The target is a DUF2218 domain-containing protein from Hyphomicrobiales: MAKYISETVAWVADPDRIAKTLCGSLSDCALSVEIDGPDQVLNFGDGRAIIKPNVCGLHLRVEAEDPLTFFGIRSLLQVSLSRATNDQSGRLEWHAASGELFDVLGRRARRTGGC

The starting design is a helical minibinder of 94 residues: MSEEEKKELKELEKEAEIQIIAHAVYARELVPSEEDKRRHLEFVMILYRFFKKHEGNRNIIRALRKELTSFLRNMFSEEMIEKLLEEGRKRYGQ

Co-folded model of the target and the binder:
């Protein structure tokens, strides 16, 4: 089970096109890319990014076993999104997903406990 | 691209690479578990491949440098960040 999980929504005008662009930008540096129904899953070893386009934007989820992989994937998503939108999407606001063990151990702010 | 713009891009690329090297220094020197060290170094190689793929693109490299700074701040105190960046600078170009 992943130790670090966070999610965000990127408000973009053309979610399907932006999702394809994100996946294309990252596919060569990911270990593998999988299609899981409507979702694209980018595997980075001990972590993964899940990209879910919908009518309102992109739901992004990052799961990782260690903090370097966790924050690294979030950074790669931010850079790739900024490119895909010519900096129009703004900075992603990540939040911890409930139910993780390290979430139970008291991280509350993005900088205090592993999210 | 003007000569000034080329110089700015080269400096941005240097700064981004130094931060990637700093993550490698962390993985090699400060991660105690050999399994975690290997995992961390694998991700450092992913960062490097992304950097090389986008080398020459000023907007992407500027964004990457900014996000790598945030990445260090999510993991380390300011004192540790400065030490890691100093080690990265020493190794730059090696």
């Amino acid at each position: 089970m992943a130790k670090y999980i966070s999610e965000t929504v990127a408000w973009v005008a053309d979610p399907d096109r932006i999702a394809k662009t994100l996946c294309g930008s990252l596919s060569d540096c990911a270990l593998s890319v999988e299609i899981d129904g409507p979702d694209q899953v980018l595997n980075f070893g001990d972590g993964r990014a899940i990209i879910k386009p919908n009518v309102c934007g992109l739901h992004l989820r990052v799961e990782a076993e260690d903090p370097l992989t966790f924050f690294g994937i979030r950074s790669l998503l931010q850079v790739s999104l900024s490119r895909a939108t010519n900096d129009q999407s703004g900075r992603l606001e990540w939040h911890a997903a409930s139910g993780e063990l390290f979430d139970v151990l008291g991280r509350r702010a993005r900088r205090t406990g592993g999210c | 691209m003007s000569e000034e713009e080329k110089k700015e891009l080269k400096e941005l690329e240097k700064e981004a690479e130094i931060q990637i090297i700093a993550h490698a220094v962390y993985a090699r020197e400060l991660v105690p578990s050999e399994e975690d060290k290997r995992r961390h170094l694998e991700f450092v190689m992913i960062l490097y491949r992304f950097f090389k793929k986008h080398e020459g693109n000023r907007n992407i490299i500027r964004a990457l440098r900014k996000e790598l700074t945030s990445f260090l701040r999510n993991m380390f105190s300011e004192e540790m960040i400065e030490k890691l960046l100093e080690e990265g600078r020493k190794r730059y170009g090696q």

The site on the target is mostly helical. One stretch runs from Pro67 to Arg83 and presents Leu68, Phe71, Gly72, Ser75, Leu76 and Val79, a largely nonpolar surface that Leu26, Cys29 and the loop residue Phe44 extend. The site's charged groups include Asp28, Asp46, Asp66, Arg83 and Arg91.

All structures here are computed, and every effect on binding reflects a calculated interface score, not a measurement. Each trial mutates the current lead, meaning the best design so far, and is compared with it.

## Trial 1: Ile60Thr

Ile60Thr, in binder helix 3, is predicted to be strongly beneficial. The starting design cannot be placed reliably on the target, whereas this variant can, with Thr60 just grazing the target's Val79 and Arg83. A small polar side chain may suit the neighborhood of an arginine better than isoleucine does, though such light contact hardly explains so large a gain. The variant becomes the current lead.

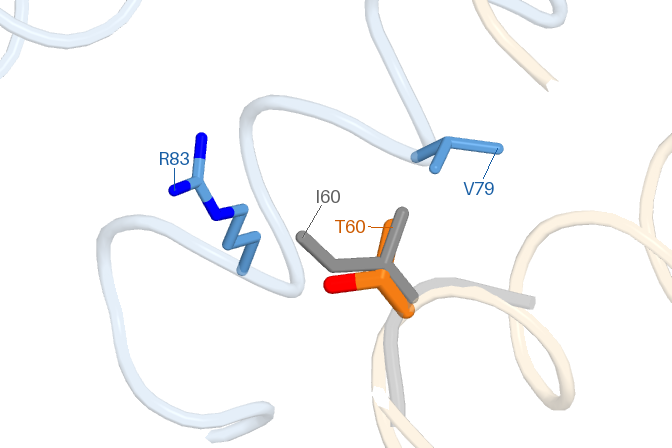
Ile60Thr beside target Val79 and Arg83, with the old side chain in gray, the new one in orange and target residues in blue. Each close-up shows one of several predicted models, with close polar atoms joined by dashes; some don't hold up in repeat predictions, and the text doesn't count them.

## Trial 2: Phe71Thr

Phe71Thr, also in binder helix 3, ranks far better and is carried forward. The binder's phenylalanine lies against target Leu68, Phe71 and Gly72. Threonine still touches the target's Phe71 and adds a hydrogen bond to its Ser75, while His23 and Tyr26 of binder helix 1 come to rest on target Leu68. Removing the bulky ring probably lets the binder seat differently, so the benefit may extend beyond the new bond.

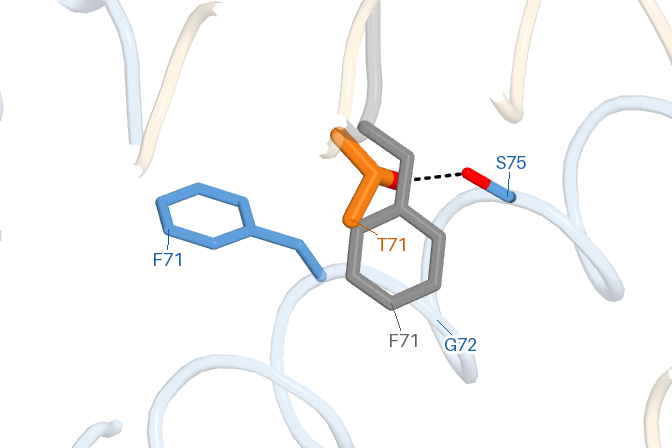
Binder Phe71Thr near target Phe71, Gly72 and Ser75, with the old binder superposed on the new pose.

## Trial 3: Leu47Glu

Leu47Glu, in binder helix 2, is predicted to be neutral, and the current lead keeps its leucine. That leucine contacts target Leu76, while glutamate only brushes target Gly72, and binder Val44 loses touch with target Leu68. Trading a hydrophobic contact for a charge is usually costly, and the contacts do not show why it is tolerated here.

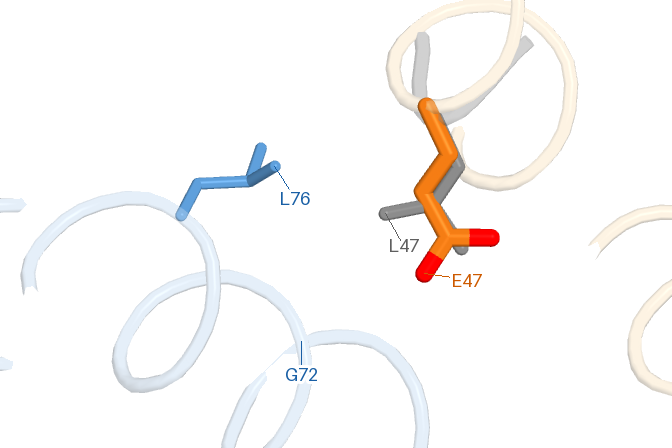
Leu47Glu with target Gly72 and Leu76.

## Trial 4: Lys66Tyr and Thr71Gln

Together, Lys66Tyr and Thr71Gln in helix 3 are far inferior by the score. Tyrosine replaces a positive charge close to target Arg91 with a ring that leans on it, which looks harmless. Glutamine keeps the contact with target Phe71 but loses the hydrogen bond to target Ser75. That loss is a plausible cause, although the two mutations cannot be separated.

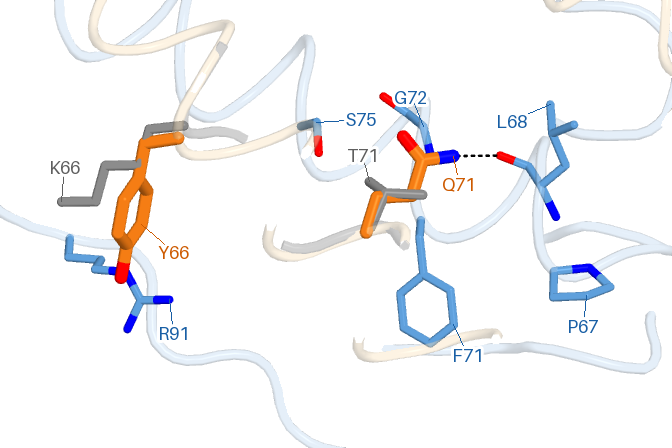
Lys66Tyr and Thr71Gln among target residues including Phe71, Ser75 and Arg91.

## Trial 5: Arg39Asp and Thr60Tyr

Arg39Asp in helix 2, combined with Thr60Tyr in helix 3, ranks far worse. In the current lead, Arg39 forms a salt bridge with target Asp46, and Thr60 now sits against target Arg83 and hydrogen-bonds to it. The variant has no dependable docked arrangement. Aspartate would face a like charge and tyrosine may be too large for the threonine's place, so either could be responsible.

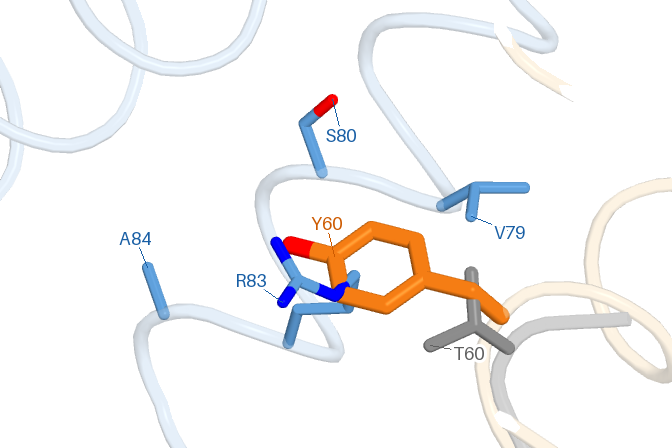
Thr60Tyr near target Val79, Ser80, Arg83 and Ala84, with the variant superposed on the earlier design's pose.

## Trial 6: Arg39Tyr

Arg39Tyr on its own is predicted to be deleterious. Tyrosine still touches target Asp46 but cannot form the salt bridge, and binder Thr60 loses its packing against target Arg83. It seems that the charge at position 39 matters, beyond simply reaching the aspartate.

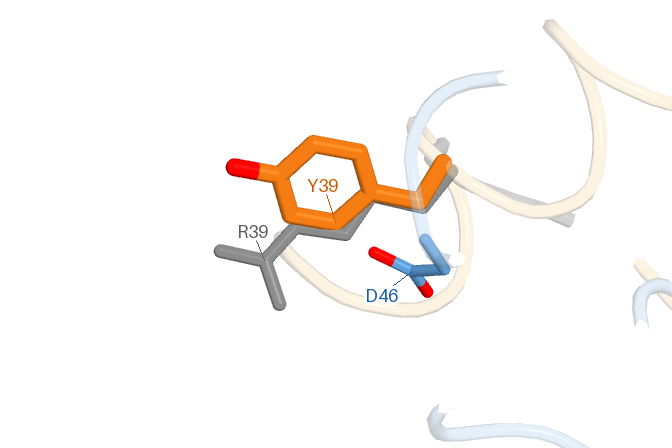
Arg39Tyr next to target Asp46.

## Trial 7: Lys53His

Lys53His, in helix 2, ranks far below the current lead. Lysine does two jobs, donating a hydrogen bond to the backbone of target Ser25 and pairing with target Asp28. Histidine, shorter and mostly uncharged, scarcely reaches that aspartate and makes neither bond, which probably accounts for the drop. Binder Thr60 again loses its snug contact with target Arg83.

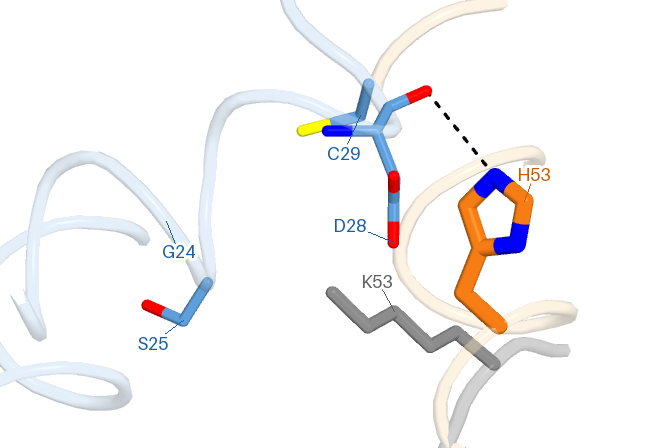
Lys53His with target Gly24, Ser25, Asp28 and Cys29.

## Trial 8: Arg39Met

Arg39Met is predicted to be strongly deleterious. Methionine is long and flexible like arginine and stays against target Asp46, but the salt bridge is gone, as is the contact between binder Val44 and target Leu68. Two uncharged replacements now point to the value of the ion pair, though the contacts do not make clear why methionine fares worse than tyrosine.

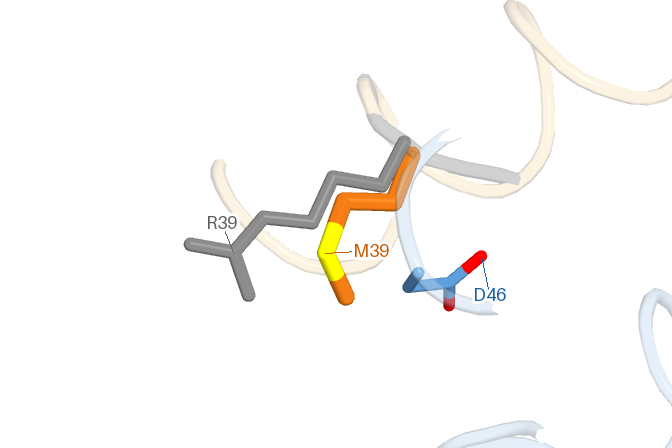
Arg39Met beside target Asp46.

## Trial 9: Phe50Leu

Phe50Leu, in helix 2, is far inferior by the score. The phenylalanine ring spans target Leu26, Cys29, Leu76 and Val79, bridging two helical segments of the site. With leucine, the binder's placement becomes uncertain. Hydrophobicity alone appears insufficient, and this patch probably needs the breadth of the ring.

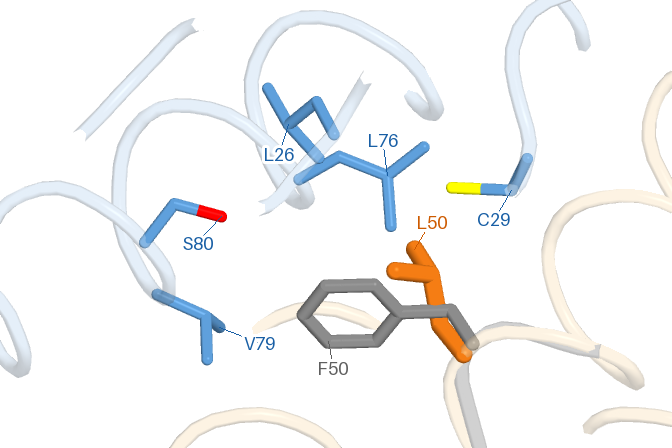
Phe50Leu among target Leu26, Cys29, Leu76 and Val79, with the variant overlaid on the earlier design's pose.

## Trial 10: Tyr26Asn

Tyr26Asn, in helix 1, ranks far worse. Tyrosine rests on target Leu68 in the current lead, and the asparagine variant yields no trustworthy model of the complex. A short polar amide is presumably a poor substitute for an aromatic ring as cover for a leucine.

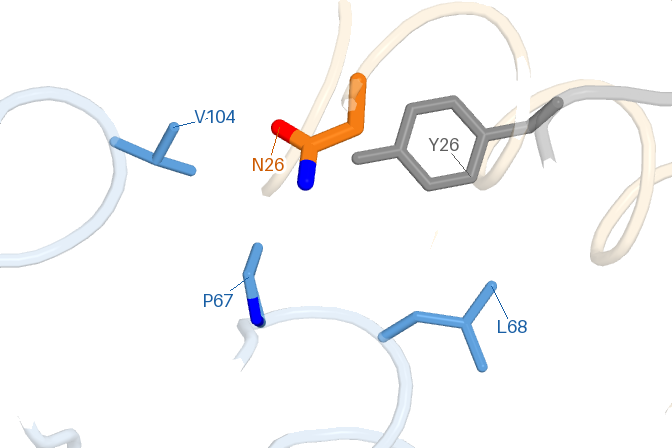
Tyr26Asn near target Pro67, Leu68 and Val104, with the variant overlaid on the earlier design's pose.

## Trial 11: Asn74Tyr

The helix 3 mutation Asn74Tyr is predicted to be highly deleterious. Both the old and new side chains lie against target Phe71, so the contacts do not explain the result. The larger ring may be hard to accommodate, even beside an aromatic partner.

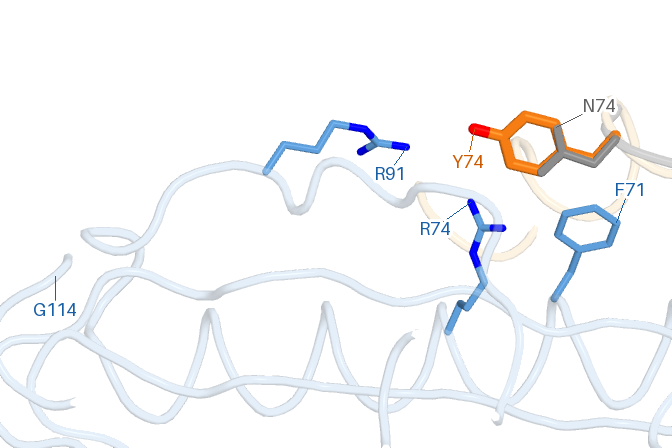
Binder Asn74Tyr with target Phe71, Arg74, Arg91 and Gly114.

## Trial 12: Phe43Leu

With Phe43Leu in helix 2, the design ranks far worse. Phenylalanine reaches across target Phe44, Leu68, Thr69, Gly72 and Ile73, and the leucine variant finds no well-defined position on the target. A glycine leaves a hollow on a helix surface, and a shorter, branched leucine may be unable to fill the space around this one.

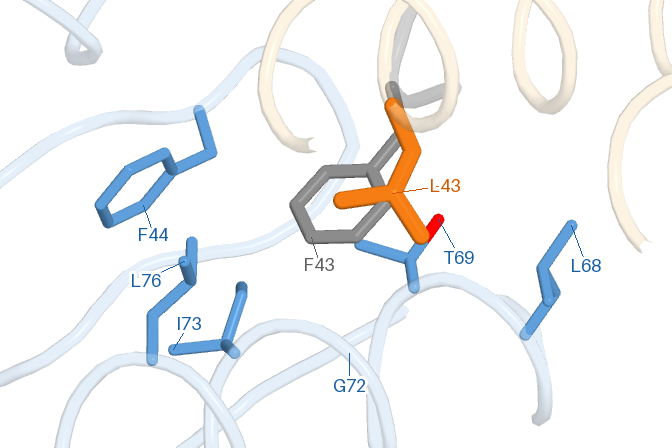
Phe43Leu amid target Phe44, Leu68, Thr69, Gly72, Ile73 and Leu76.

## Trial 13: Arg49Glu

Arg49Glu, in helix 2, is greatly inferior by the score. Arginine donates a hydrogen bond to the backbone of target Asp28, whereas glutamate makes only glancing contact with target Cys29. A carboxylate cannot donate that bond, and its negative charge is probably unwelcome near the aspartate.

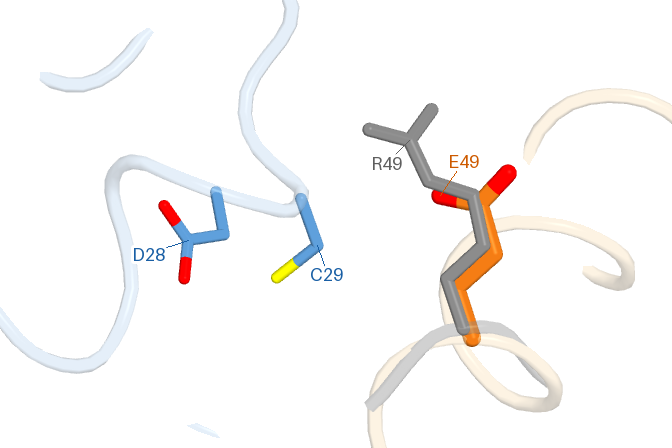
Arg49Glu alongside target Asp28 and Cys29.

## Trial 14: Glu67Tyr and Asn74Leu

The helix 3 pair Glu67Tyr and Asn74Leu is predicted to be strongly deleterious. In the current lead, Glu67 lies along target Ser75, Gln78 and Val79, with a backbone hydrogen bond to that serine and a salt bridge to target Arg91. Binder Asn74 touches target Phe71. The double mutant cannot be positioned with confidence. Losing the glutamate's interactions is an attractive explanation, but position 74 is also sensitive to mutation on its own, so the blame stays undivided.

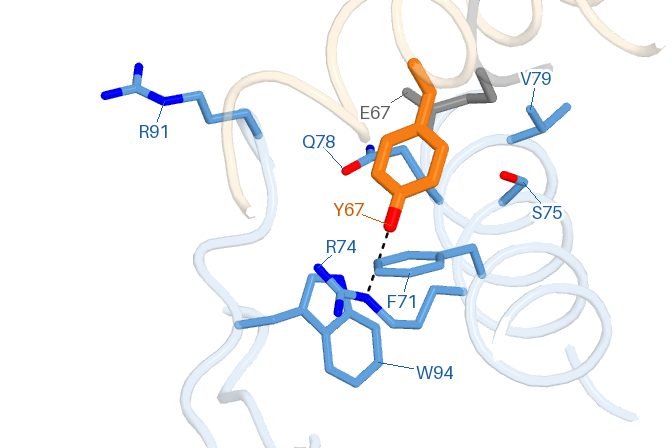
Glu67Tyr among target residues including Ser75, Gln78, Val79 and Arg91.

## Trial 15: Met75Arg

Met75Arg, in helix 3, ranks far worse. Methionine nestles among target Pro67, Leu68 and Phe71, and with arginine the modelled complex is no longer reliable. The likely problem is burying a charge in a nonpolar patch that offers it no partner.

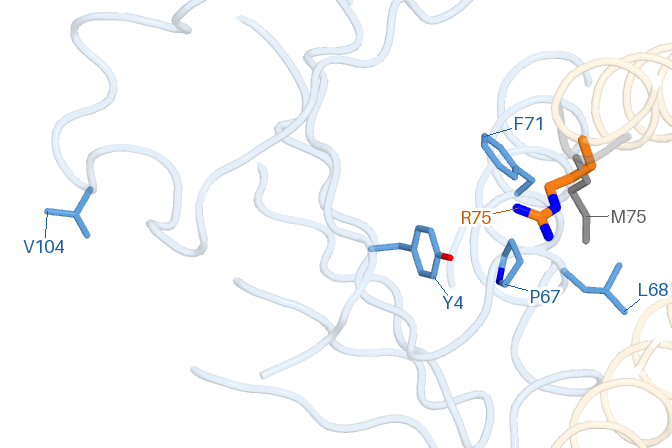
Met75Arg with target residues including Pro67, Leu68 and Phe71.

## Trial 16: Glu42Arg and Phe43Met

Glu42Arg and Phe43Met, neighbors in helix 2, are together superior by the score, and both enter the current lead. Glu42 has no consistent partner, whereas Arg42 forms a salt bridge with target Asp46, joining binder Arg39. Met43 keeps the contacts with target Leu68, Thr69, Gly72 and Ile73 and exchanges the target's Phe44 for its Leu76. An unbranched, flexible chain may follow this surface in a way leucine cannot.

The gain comes despite losing a hydrogen bond from binder His40 to target Asp66 and the contact of binder Val44 with target Leu68. Neither mutation is tested alone, so the credit belongs to the pair.

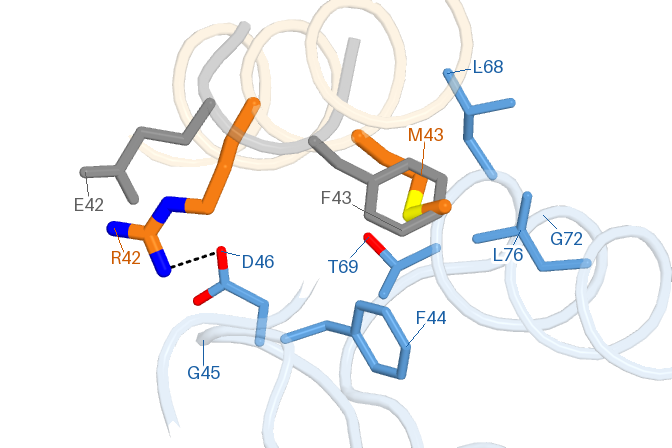
Glu42Arg and Phe43Met with target residues including Phe44, Asp46, Leu68, Gly72 and Leu76.

## Trial 17: Phe50Ile and Leu72Tyr

Phe50Ile in helix 2, with Leu72Tyr in helix 3, is predicted to be highly deleterious. Isoleucine retains target Cys29 and Leu76 but gives up the target's Leu26 and Val79. Nearby, binder Met43 loses target Ile73, binder Leu47 loses target Leu76, and binder Ile46 shifts from the target's Phe44 to its Leu76. Binder position 72 has no persistent target contact with either side chain. Loss of the ring is the likelier cause, given Phe50Leu, but an effect of Tyr72 on the binder's fold cannot be excluded.

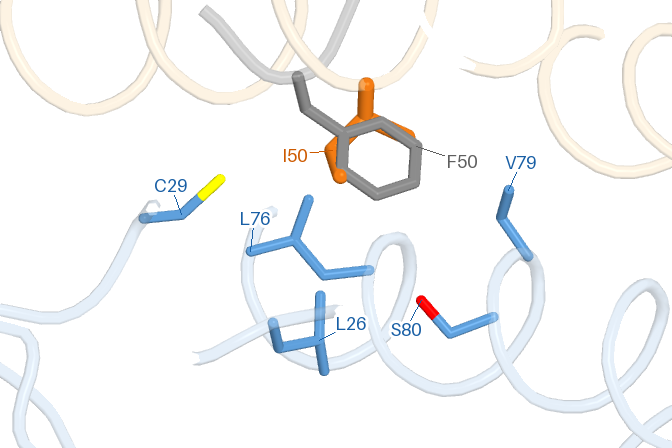
Phe50Ile with target Leu26, Cys29, Leu76, Val79 and Ser80.

## The best design and what the target favors

The best design carries Glu42Arg, Phe43Met, Ile60Thr and Phe71Thr, and ranks far better than the start: MSEEEKKELKELEKEAEIQIIAHAVYARELVPSEEDKRRHLRMVMILYRFFKKHEGNRNTIRALRKELTSTLRNMFSEEMIEKLLEEGRKRYGQ

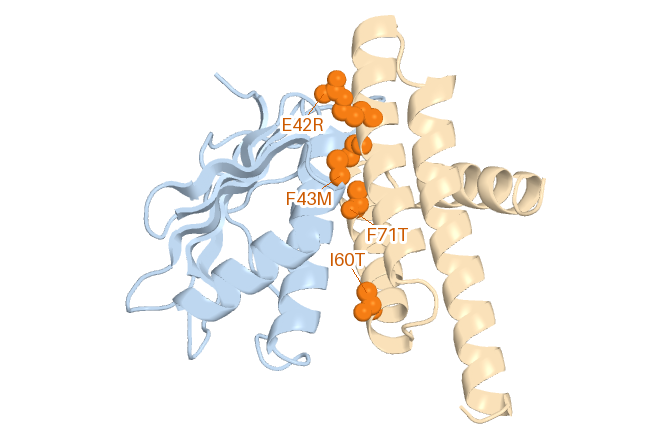
The whole final complex, with the target in pale blue, the binder in pale orange and side chains that differ from the start as orange spheres.

The predictions favor a closely fitted hydrophobic center. That means an aromatic ring at binder position 50 for the target's Leu26, Cys29, Leu76 and Val79, and phenylalanine or methionine at 43 over target Gly72, with methionine tested only alongside Arg42. Binder Tyr26 and Met75 cover the surface around target Leu68. Position 47 is more forgiving and tolerates glutamate.

Around that center, the predictions favor positive side chains on helix 2, with Arg39 and Arg42 facing target Asp46, and Arg49 and Lys53 near target Asp28. On helix 3 they favor small, polar threonines at 60 and 71, which hydrogen-bond to target Arg83 and Ser75 respectively, and probably a glutamate at 67 to pair with target Arg91.

The changes to avoid, by the same predictions, are removing or reversing the charge at binder positions 39, 49 or 53, shrinking 43 or 50 to leucine, putting a small polar residue at 26 or a charge at 75, and placing a bulky ring at 71 or 74.